# Fitting a minibinder to the helices of a DUF768 protein

How do you cover a greasy surface that is studded with charges? That is the problem posed by this DUF768 domain-containing protein from Pseudomonadota. Its helices present leucine, isoleucine, methionine and aromatic side chains among acidic and basic ones, and a binder has to match the shape of the first group without cutting the second off from water or polar partners.

The target sequence, which may be a single domain of the protein: MTQEDPEKKGRSLELILDAWDTALADGEDPEVIASVAIYAAVADMVDRYGEEAVADFCATLPDRVRNGEFTLRANEP

The starting binder, with 72 residues and three helices: SLKISEEEYLLMMARLYLFMVGLAAMANGYDGADPEIMRKVREILKSGEFQDRFSDFADHGREILERYAANS

Computed backbone of the complex, before any changes:
């Protein structure tokens, strides 16, 4: 059992959302913010896990996007 | 994950998750500069549904990435 702290997961989300909010307040383009942040996250993952592992992880994302996993409103199953 | 703490992992995954949400929102016509959209996003992120989505995202990512830990 390794799900130690729901508060820690919530805090991680809040911290990133605050950073996003700050960039928007500074007039940054939301699309640029998202693109750069994704790039930086993927680069960090590659550095830690290697290209093959990250490629396999990234390969799961298209279907998850289409299935609405990241959509703010509910999508049909 | 050979040398990454759970805290580091969760923060890395939170970054990716939230930016994927932002990208999807813009593709669906949300104005990212609208303050009311950000308020709604914060309320949704506190909901159990969204926390479950993030938890599944992080758990699934760990499962995939750990399969390569010994070889990459």
């Amino acid at each position: 059992m390794t799900q130690e702290d729901p508060e820690k997961k919530g805090r991680s989300l809040e911290l990133i959302l605050d950073a996003w909010d700050t960039a928007l307040a500074d007039g940054e383009d939301p699309e640029v913010i998202a693109s750069v942040a994704i790039y930086a996250a993927v680069a960090d993952m590659v550095d830690r896990y290697g290209e093959e592992a990250v490629a396999d992880f990234c390969a799961t994302l298209p279907d998850r996007v289409r299935n609405g996993e990241f959509t703010l409103r509910a999508n049909e199953p | 994950s050979l040398k990454i703490s759970e805290e580091e992992y969760l923060l890395m995954m939170a970054r990716l998750y939230l930016f994927m949400v932002g990208l999807a929102a813009m593709a669906n016509g949300y104005d990212g500069a609208d303050p009311e959209i950000m308020r709604k996003v914060r309320e949704i992120l506190k909901s159990g549904e969204f926390q479950d989505r993030f938890s599944d995202f992080a758990d699934h990512g760990r499962e995939i990435l750990e399969r390569y830990a010994a070889n990459s």

All structures and binding effects described here come from computation, and none has been measured. Each mutant is built from and compared with the best design so far, called the incumbent.

## The far end of helix 3 and the target's loop

The first mutant has phenylalanine in place of Leu65 and histidine in place of Tyr68, both on binder helix 3. The leucine rests on the target's Met45, Tyr49 and Ala53, while the tyrosine lies against Glu52, Ala53 and Asp56 and hydrogen-bonds to that aspartate.

The predicted call is enhanced binding, and this mutant becomes the incumbent. Phe65 additionally reaches the target's Phe57, and His68 keeps the hydrogen bond with less packing on Asp56. Either replacement could be responsible.

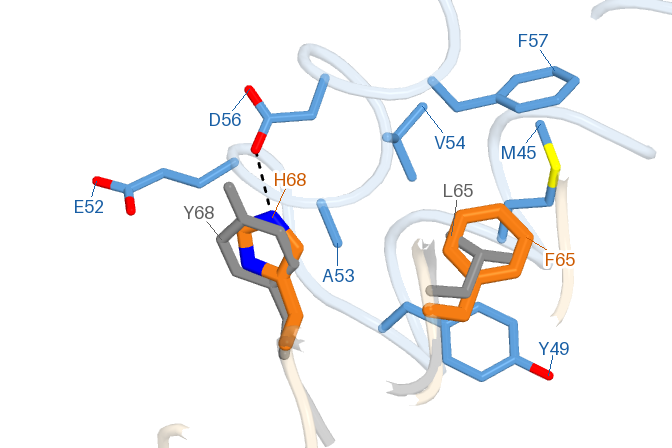
Phenylalanine in place of Leu65 and histidine in place of Tyr68, with old side chains gray, new ones orange, and target residues including Met45, Tyr49, Asp56 and Phe57 blue. Here and below, any dashes link polar atoms that lie close in one sampled model; some don't hold up in repeat predictions, and the text doesn't count them.

Next comes valine in place of Ile44, a helix 2 residue that only grazes Leu72 in the target's loop. We'd expect binding on par with the incumbent's, so isoleucine stays. Valine settles more fully against Leu72, apparently to little benefit.

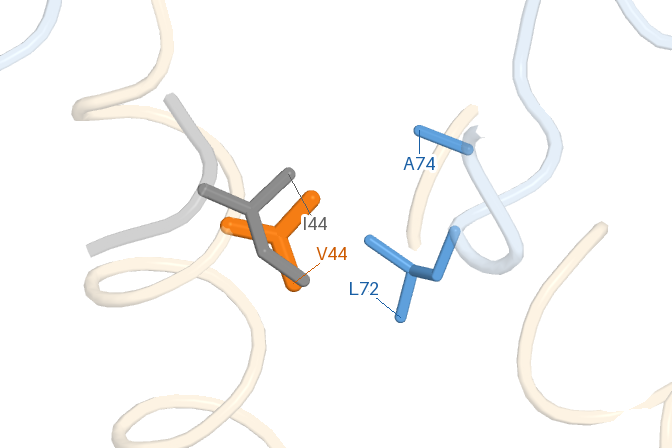
Valine in place of Ile44, near the target's Leu72 and Ala74.

Another mutant combines isoleucine in place of Val21 with leucine in place of Phe65. The valine, on helix 1, touches the target's Phe70 and Leu72, and the phenylalanine covers its Met45, Tyr49, Ala53 and Phe57.

With both included, the binder is predicted to underperform the incumbent. Ile21 keeps the same partners, while Leu65 loses the target's Phe57. Extra bulk against the loop may be unwelcome, but the two effects cannot be separated.

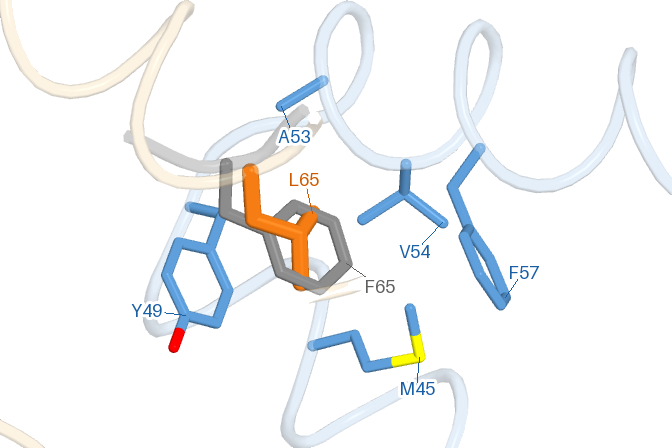
Leucine in place of Phe65, beside the target's Met45, Tyr49, Ala53 and Phe57.

## Around the target's aromatic residues

Now consider glutamine in place of the binder's Phe57, a helix 3 ring that leans on the target's own Phe57 and Phe70. The prediction is sharply reduced binding. No reliable bound arrangement emerges, though a flexible amide is plausibly a poor substitute in a cluster of nonpolar rings.

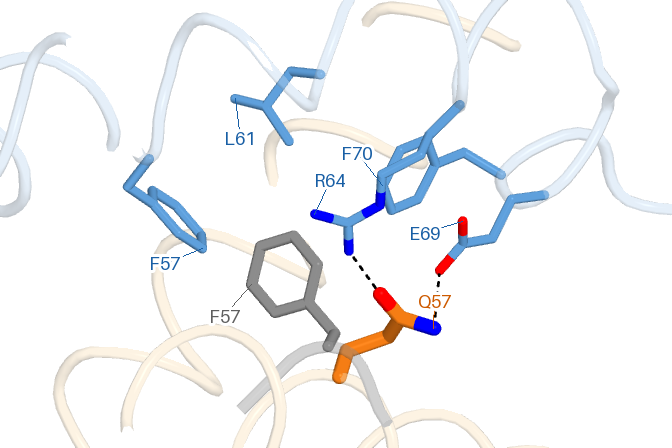
Glutamine in place of binder Phe57, among the target's Phe57, Leu61, Arg64 and Phe70.

On helix 1, leucine in place of Tyr9 is paired with isoleucine in place of Val21. The tyrosine brushes the target's Tyr49, and the valine meets its Phe70 and Leu72.

For this mutant we'd expect weaker binding than the incumbent's, and its placement is too uncertain to read contacts from. Ile21 has now appeared in two weaker mutants, which casts suspicion on it without isolating it.

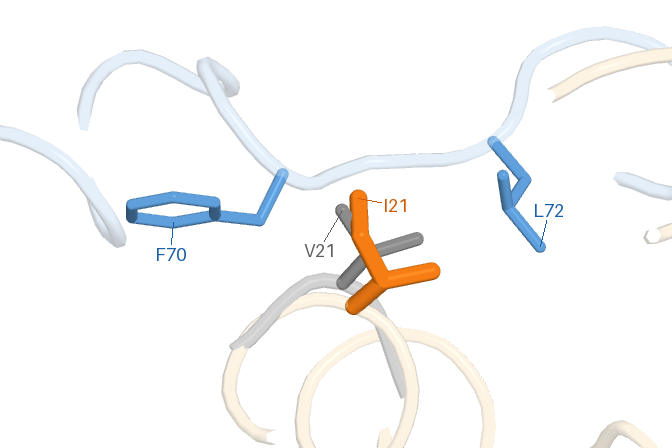
Isoleucine in place of Val21, next to the target's Phe70 and Leu72.

The next pair is histidine in place of Met26, which has no consistent target partner, and tyrosine in place of binder Phe57, which contacts the target's Phe57 and Phe70.

Carrying both, the binder is predicted to fall far behind the incumbent, and it finds no dependable binding position. One reading, consistent with the glutamine result, is that the ring cluster dislikes polar groups, even a single hydroxyl. His26 may also contribute.

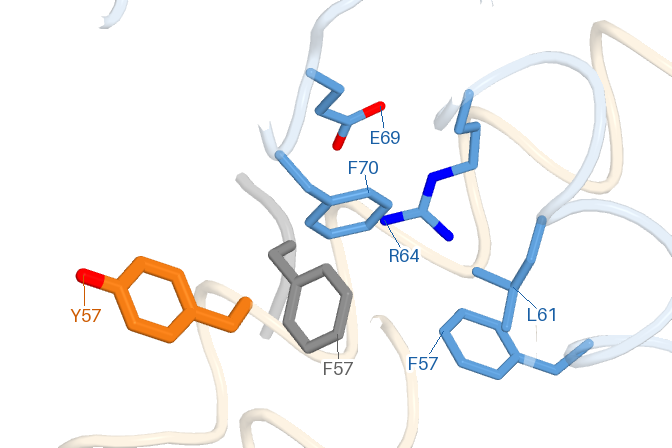
Tyrosine in place of binder Phe57, with the target's Phe57, Leu61, Arg64 and Phe70.

## The middle of helix 1

Here we have arginine in place of Leu16 and lysine in place of Glu49. The leucine sits against the target's Ile38 and Met45, while the glutamate, over on helix 3, just skims its Ala74.

The computed verdict is a large loss of binding, with no trustworthy model of the complex. A charge forced among nonpolar side chains makes Arg16 the likelier cause, although it is not tested alone.

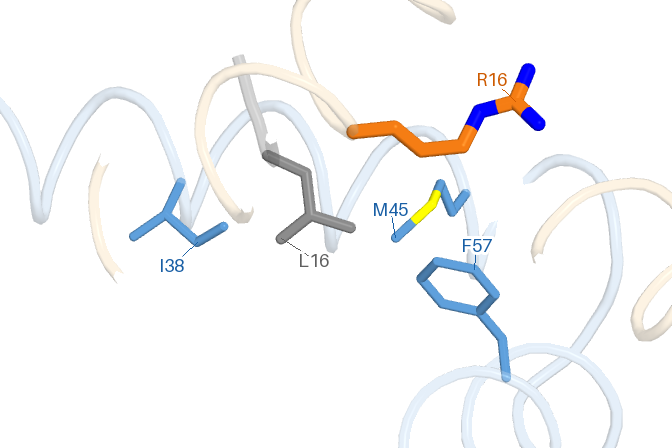
Arginine in place of Leu16, laid onto the earlier design's pose beside the target's Ile38, Met45 and Phe57.

One turn along is glycine in place of Phe19, whose ring contacts the target's Ile38. We'd expect binding to be far stronger than the incumbent's, and this mutant takes over.

Glycine itself scarcely reaches the target's Trp20, Ala34, Ala37 and Ile38, but its neighbours gain. Binder Met13 meets target Met45, binder Met20 meets target Ile38, and binder Tyr17 hydrogen-bonds to the backbone of target Glu69. A few contacts disappear, including a salt bridge to the target's Arg48. The ring probably acts as a wedge, and removing it lets the helix seat well enough to outweigh glycine's usual cost to helix stability.

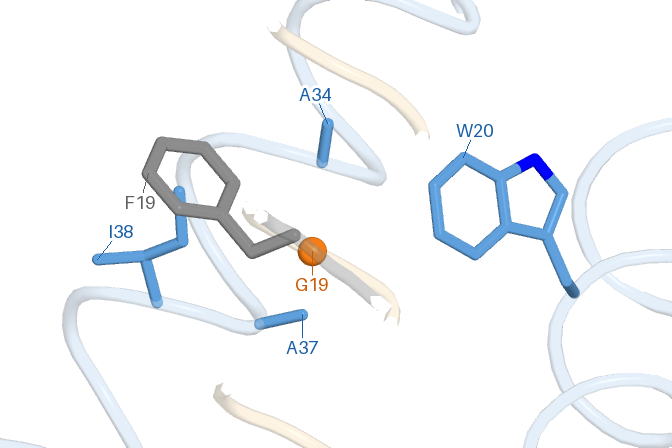
Glycine in place of Phe19, facing the target's Trp20, Ala34, Ala37 and Ile38.

What about leucine in place of Gly19, opposite those four lightly touched residues? As long as it is included, the binder is expected to trail the incumbent by a wide margin.

Leucine contacts all four, yet binder Met12, Met13 and Arg15 lose the target's Asp44, Met45 and Ala37, respectively. Like phenylalanine, it seems to make its own contacts at the expense of the rest of the helix.

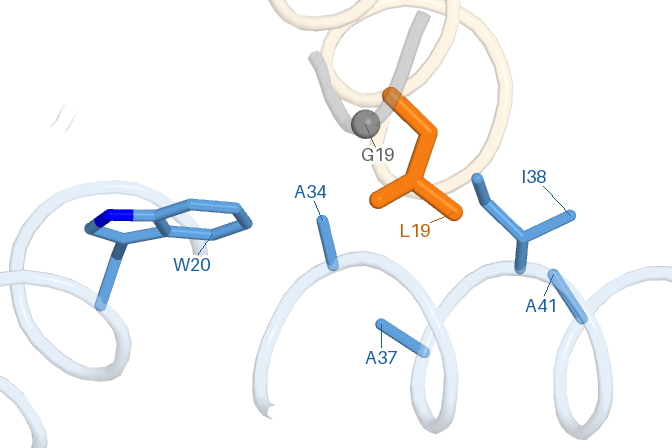
Leucine in place of Gly19, opposite the target's Trp20, Ala34, Ala37, Ile38 and Ala41.

## The patches around target Met45 and Leu17

This mutant has phenylalanine in place of Met12 and lysine in place of Arg42. The methionine lies on the target's Asp44 and Met45. The arginine, on helix 2, forms salt bridges with target Asp18 and Asp21, touches Leu17 and hydrogen-bonds to its backbone.

The predicted call is reduced binding. Phe12 trades the target's Met45 for Arg48, and Lys42 retains only the Asp21 bridge. The rigid ring may fit less well than methionine, but both sites change at once.

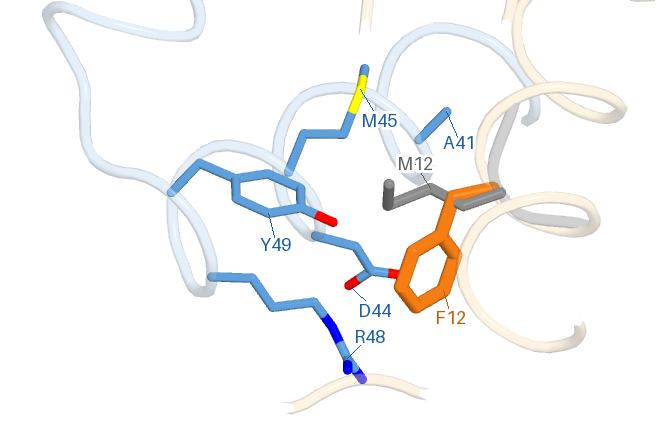
Phenylalanine in place of Met12, near the target's Asp44, Met45, Arg48 and Tyr49.

Back on helix 3 comes valine in place of Phe65, which now spans the target's Met45, Tyr49, Ala53, Val54 and Phe57. We'd expect binding to match the incumbent's, and phenylalanine is retained. Valine keeps only Tyr49, so the ring's broad reach appears to be worth less than it looks.

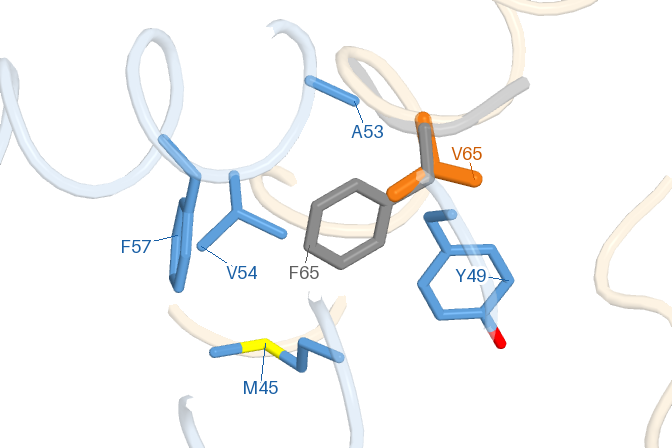
Valine in place of Phe65, with the target's Met45, Tyr49, Ala53, Val54 and Phe57.

Next is methionine in place of Leu16, currently against the target's Ile38, Met45 and Phe57. With it, the binder is predicted to track the incumbent closely, so leucine stays. Methionine exchanges Ile38 for the target's Val42 and keeps the other two, suggesting that nonpolar character matters more here than exact shape.

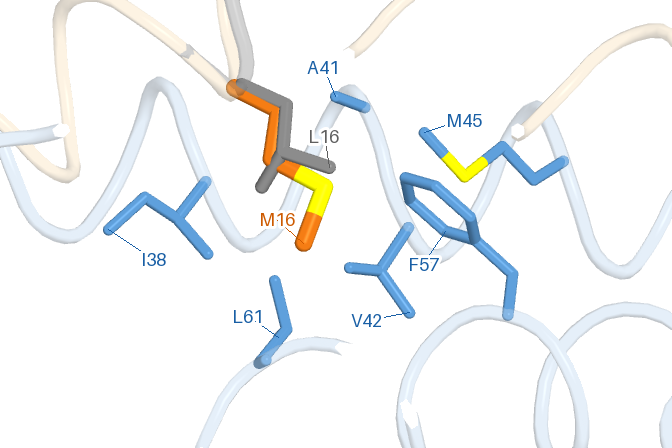
Methionine in place of Leu16, among the target's Ile38, Val42, Met45 and Phe57.

Histidine in place of Met12 arrives together with methionine in place of Leu18. On helix 1, the original methionine touches the target's Asp44 and Met45, and the leucine nestles among its Leu13, Ile16 and Leu17.

The computed result is weaker binding. His12 hydrogen-bonds to the target's Arg48 but gives up Met45, while Met18 adds target Trp20. Both rings tried at position 12 lose Met45, a possible common cause, though each comes with a second replacement.

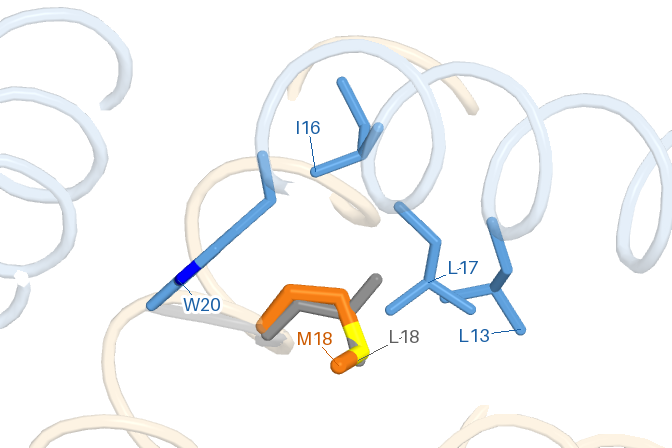
Methionine in place of Leu18, beside the target's Leu13, Ile16, Leu17 and Trp20.

Helix 3 then receives asparagine in place of Asp59, which makes no lasting target contact, and isoleucine in place of Phe65, the ring on the patch around target Met45 and Tyr49.

Expected binding is level with the incumbent's, and neither is kept. Asn59 remains unengaged, and Ile65 touches only Tyr49. As with valine, a smaller nonpolar side chain seems sufficient.

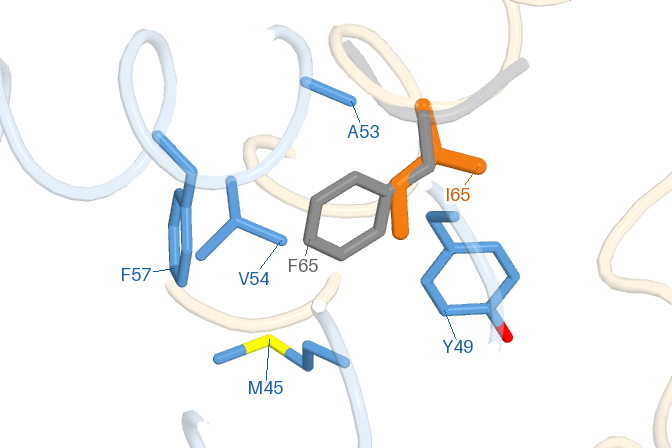
Isoleucine in place of Phe65, near the target's Met45, Tyr49, Ala53 and Phe57.

## Along the target's N-terminal helix

On binder helix 2, take valine in place of Leu45, which rests on the target's Leu13 and Leu17. With valine included, the binder is predicted to outbind the incumbent, and it inherits the title.

Val45 holds both leucines, and elsewhere binder Met20 regains the target's Leu61. A shorter side chain may let the helices settle more comfortably, but the local contacts do not explain the gain.

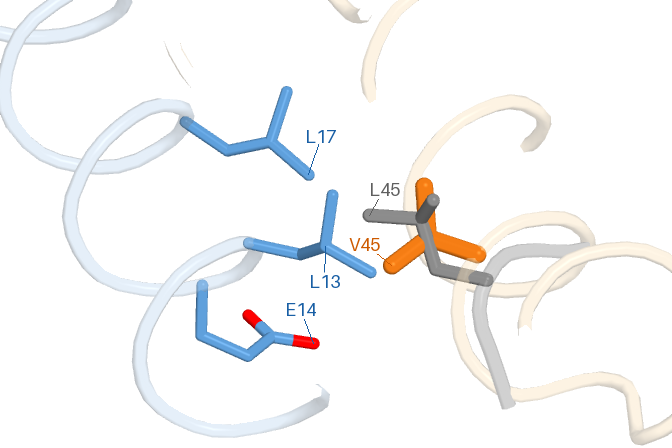
Valine in place of Leu45, alongside the target's Leu13, Glu14 and Leu17.

Near the start of helix 1 is aspartate in place of Glu7, which lies along the target's Lys8 and forms a salt bridge with it. The predicted call is essentially no change, so glutamate remains. Aspartate loses the packing but preserves the charge pair, which may be all this spot needs.

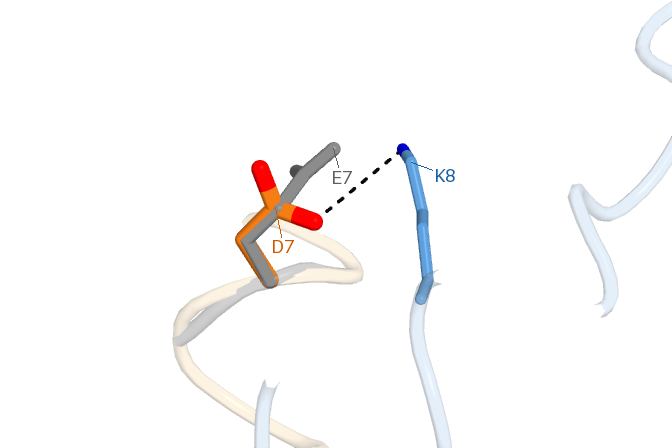
Aspartate in place of Glu7, next to the target's Lys8.

Glutamate in place of Arg42 reverses the charge of a residue that now bridges to the target's Glu14, Asp18 and Asp21 and also contacts Leu17. For this mutant, computed binding is on par with the incumbent's, and arginine stays.

The bridges vanish, and Glu42 sits near the like-charged Asp21. These contacts do not account for the tie. Perhaps water screens the charges, leaving the bridges with little net value.

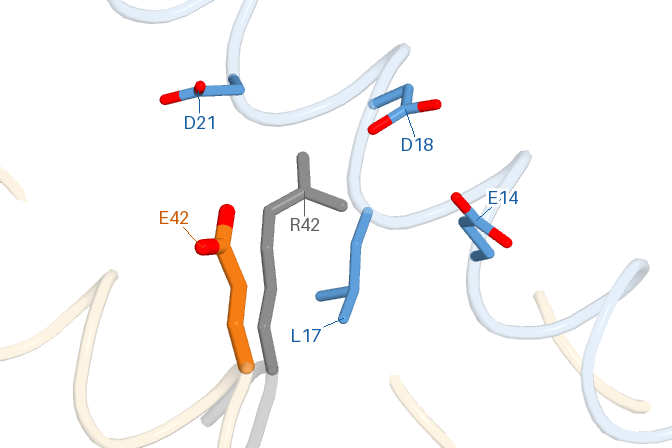
Glutamate in place of Arg42, facing the target's Glu14, Leu17, Asp18 and Asp21.

Another mutant joins tyrosine in place of Leu18 with isoleucine in place of His68. The leucine contacts the target's Leu13, Ile16 and Leu17, while the histidine touches its Glu52 and Ala53 and hydrogen-bonds to Asp56.

With this pair, the binder is predicted to fall far short of the incumbent. Tyr18 adds target Trp20 and a hydrogen bond to the Leu13 backbone, whereas Ile68 lies against Ala53 and Asp56 with no hydrogen bond. Crowding at position 18, the lost polar partner at 68, or both could be to blame.

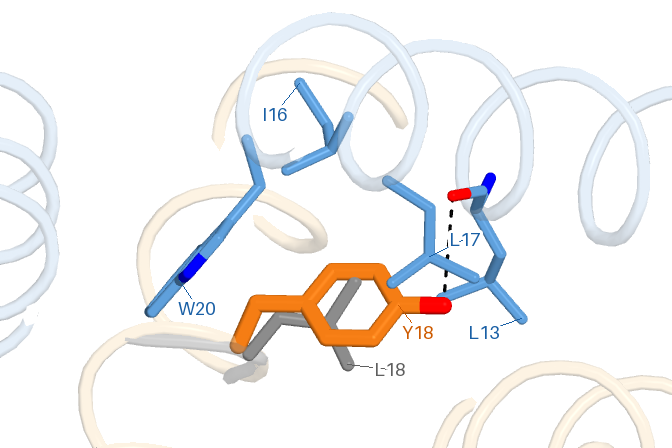
Tyrosine in place of Leu18, among the target's Leu13, Ile16, Leu17 and Trp20.

## The whole interface

The best design overall carries glycine in place of Phe19, valine in place of Leu45, phenylalanine in place of Leu65 and histidine in place of Tyr68. It is predicted to bind far better than the starting binder, with a confidently modelled interface.

Its sequence: SLKISEEEYLLMMARLYLGMVGLAAMANGYDGADPEIMRKVREIVKSGEFQDRFSDFADHGREIFERHAANS

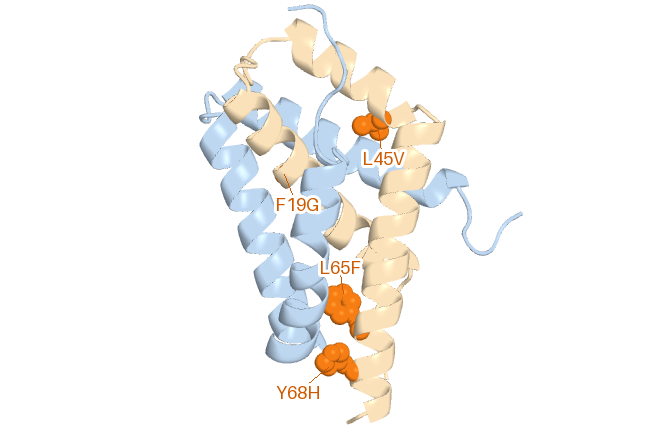
The final complex, with the target pale blue, the binder pale orange and side chains that differ from the start shown as orange spheres.

The predictions favor a nonpolar face that sits close to the target. On the binder, Met13, Leu16, Tyr17, Met20, Val21 and Phe57 cover the region around the target's Phe57 and Phe70, while binder Leu18 and Val45 hold target Leu13 and Leu17. The clearest preferences are glycine at binder position 19, where both bulky alternatives fare far worse, phenylalanine at 57, and valine over leucine at 45. Position 16 accepts leucine or methionine.

Paired replacements give more tentative support for keeping binder Met12, Leu18 and Val21, along with a side chain at 68 that can hydrogen-bond to target Asp56. There is more freedom at binder positions 7, 42 and 44, and position 65 tolerates valine or isoleucine.

The things to avoid are bulk at 19, polarity at 57 and, probably, charge at 16. In these predictions, room for helix 1 to lie against the target appears to count for more than extra contacts from any one side chain.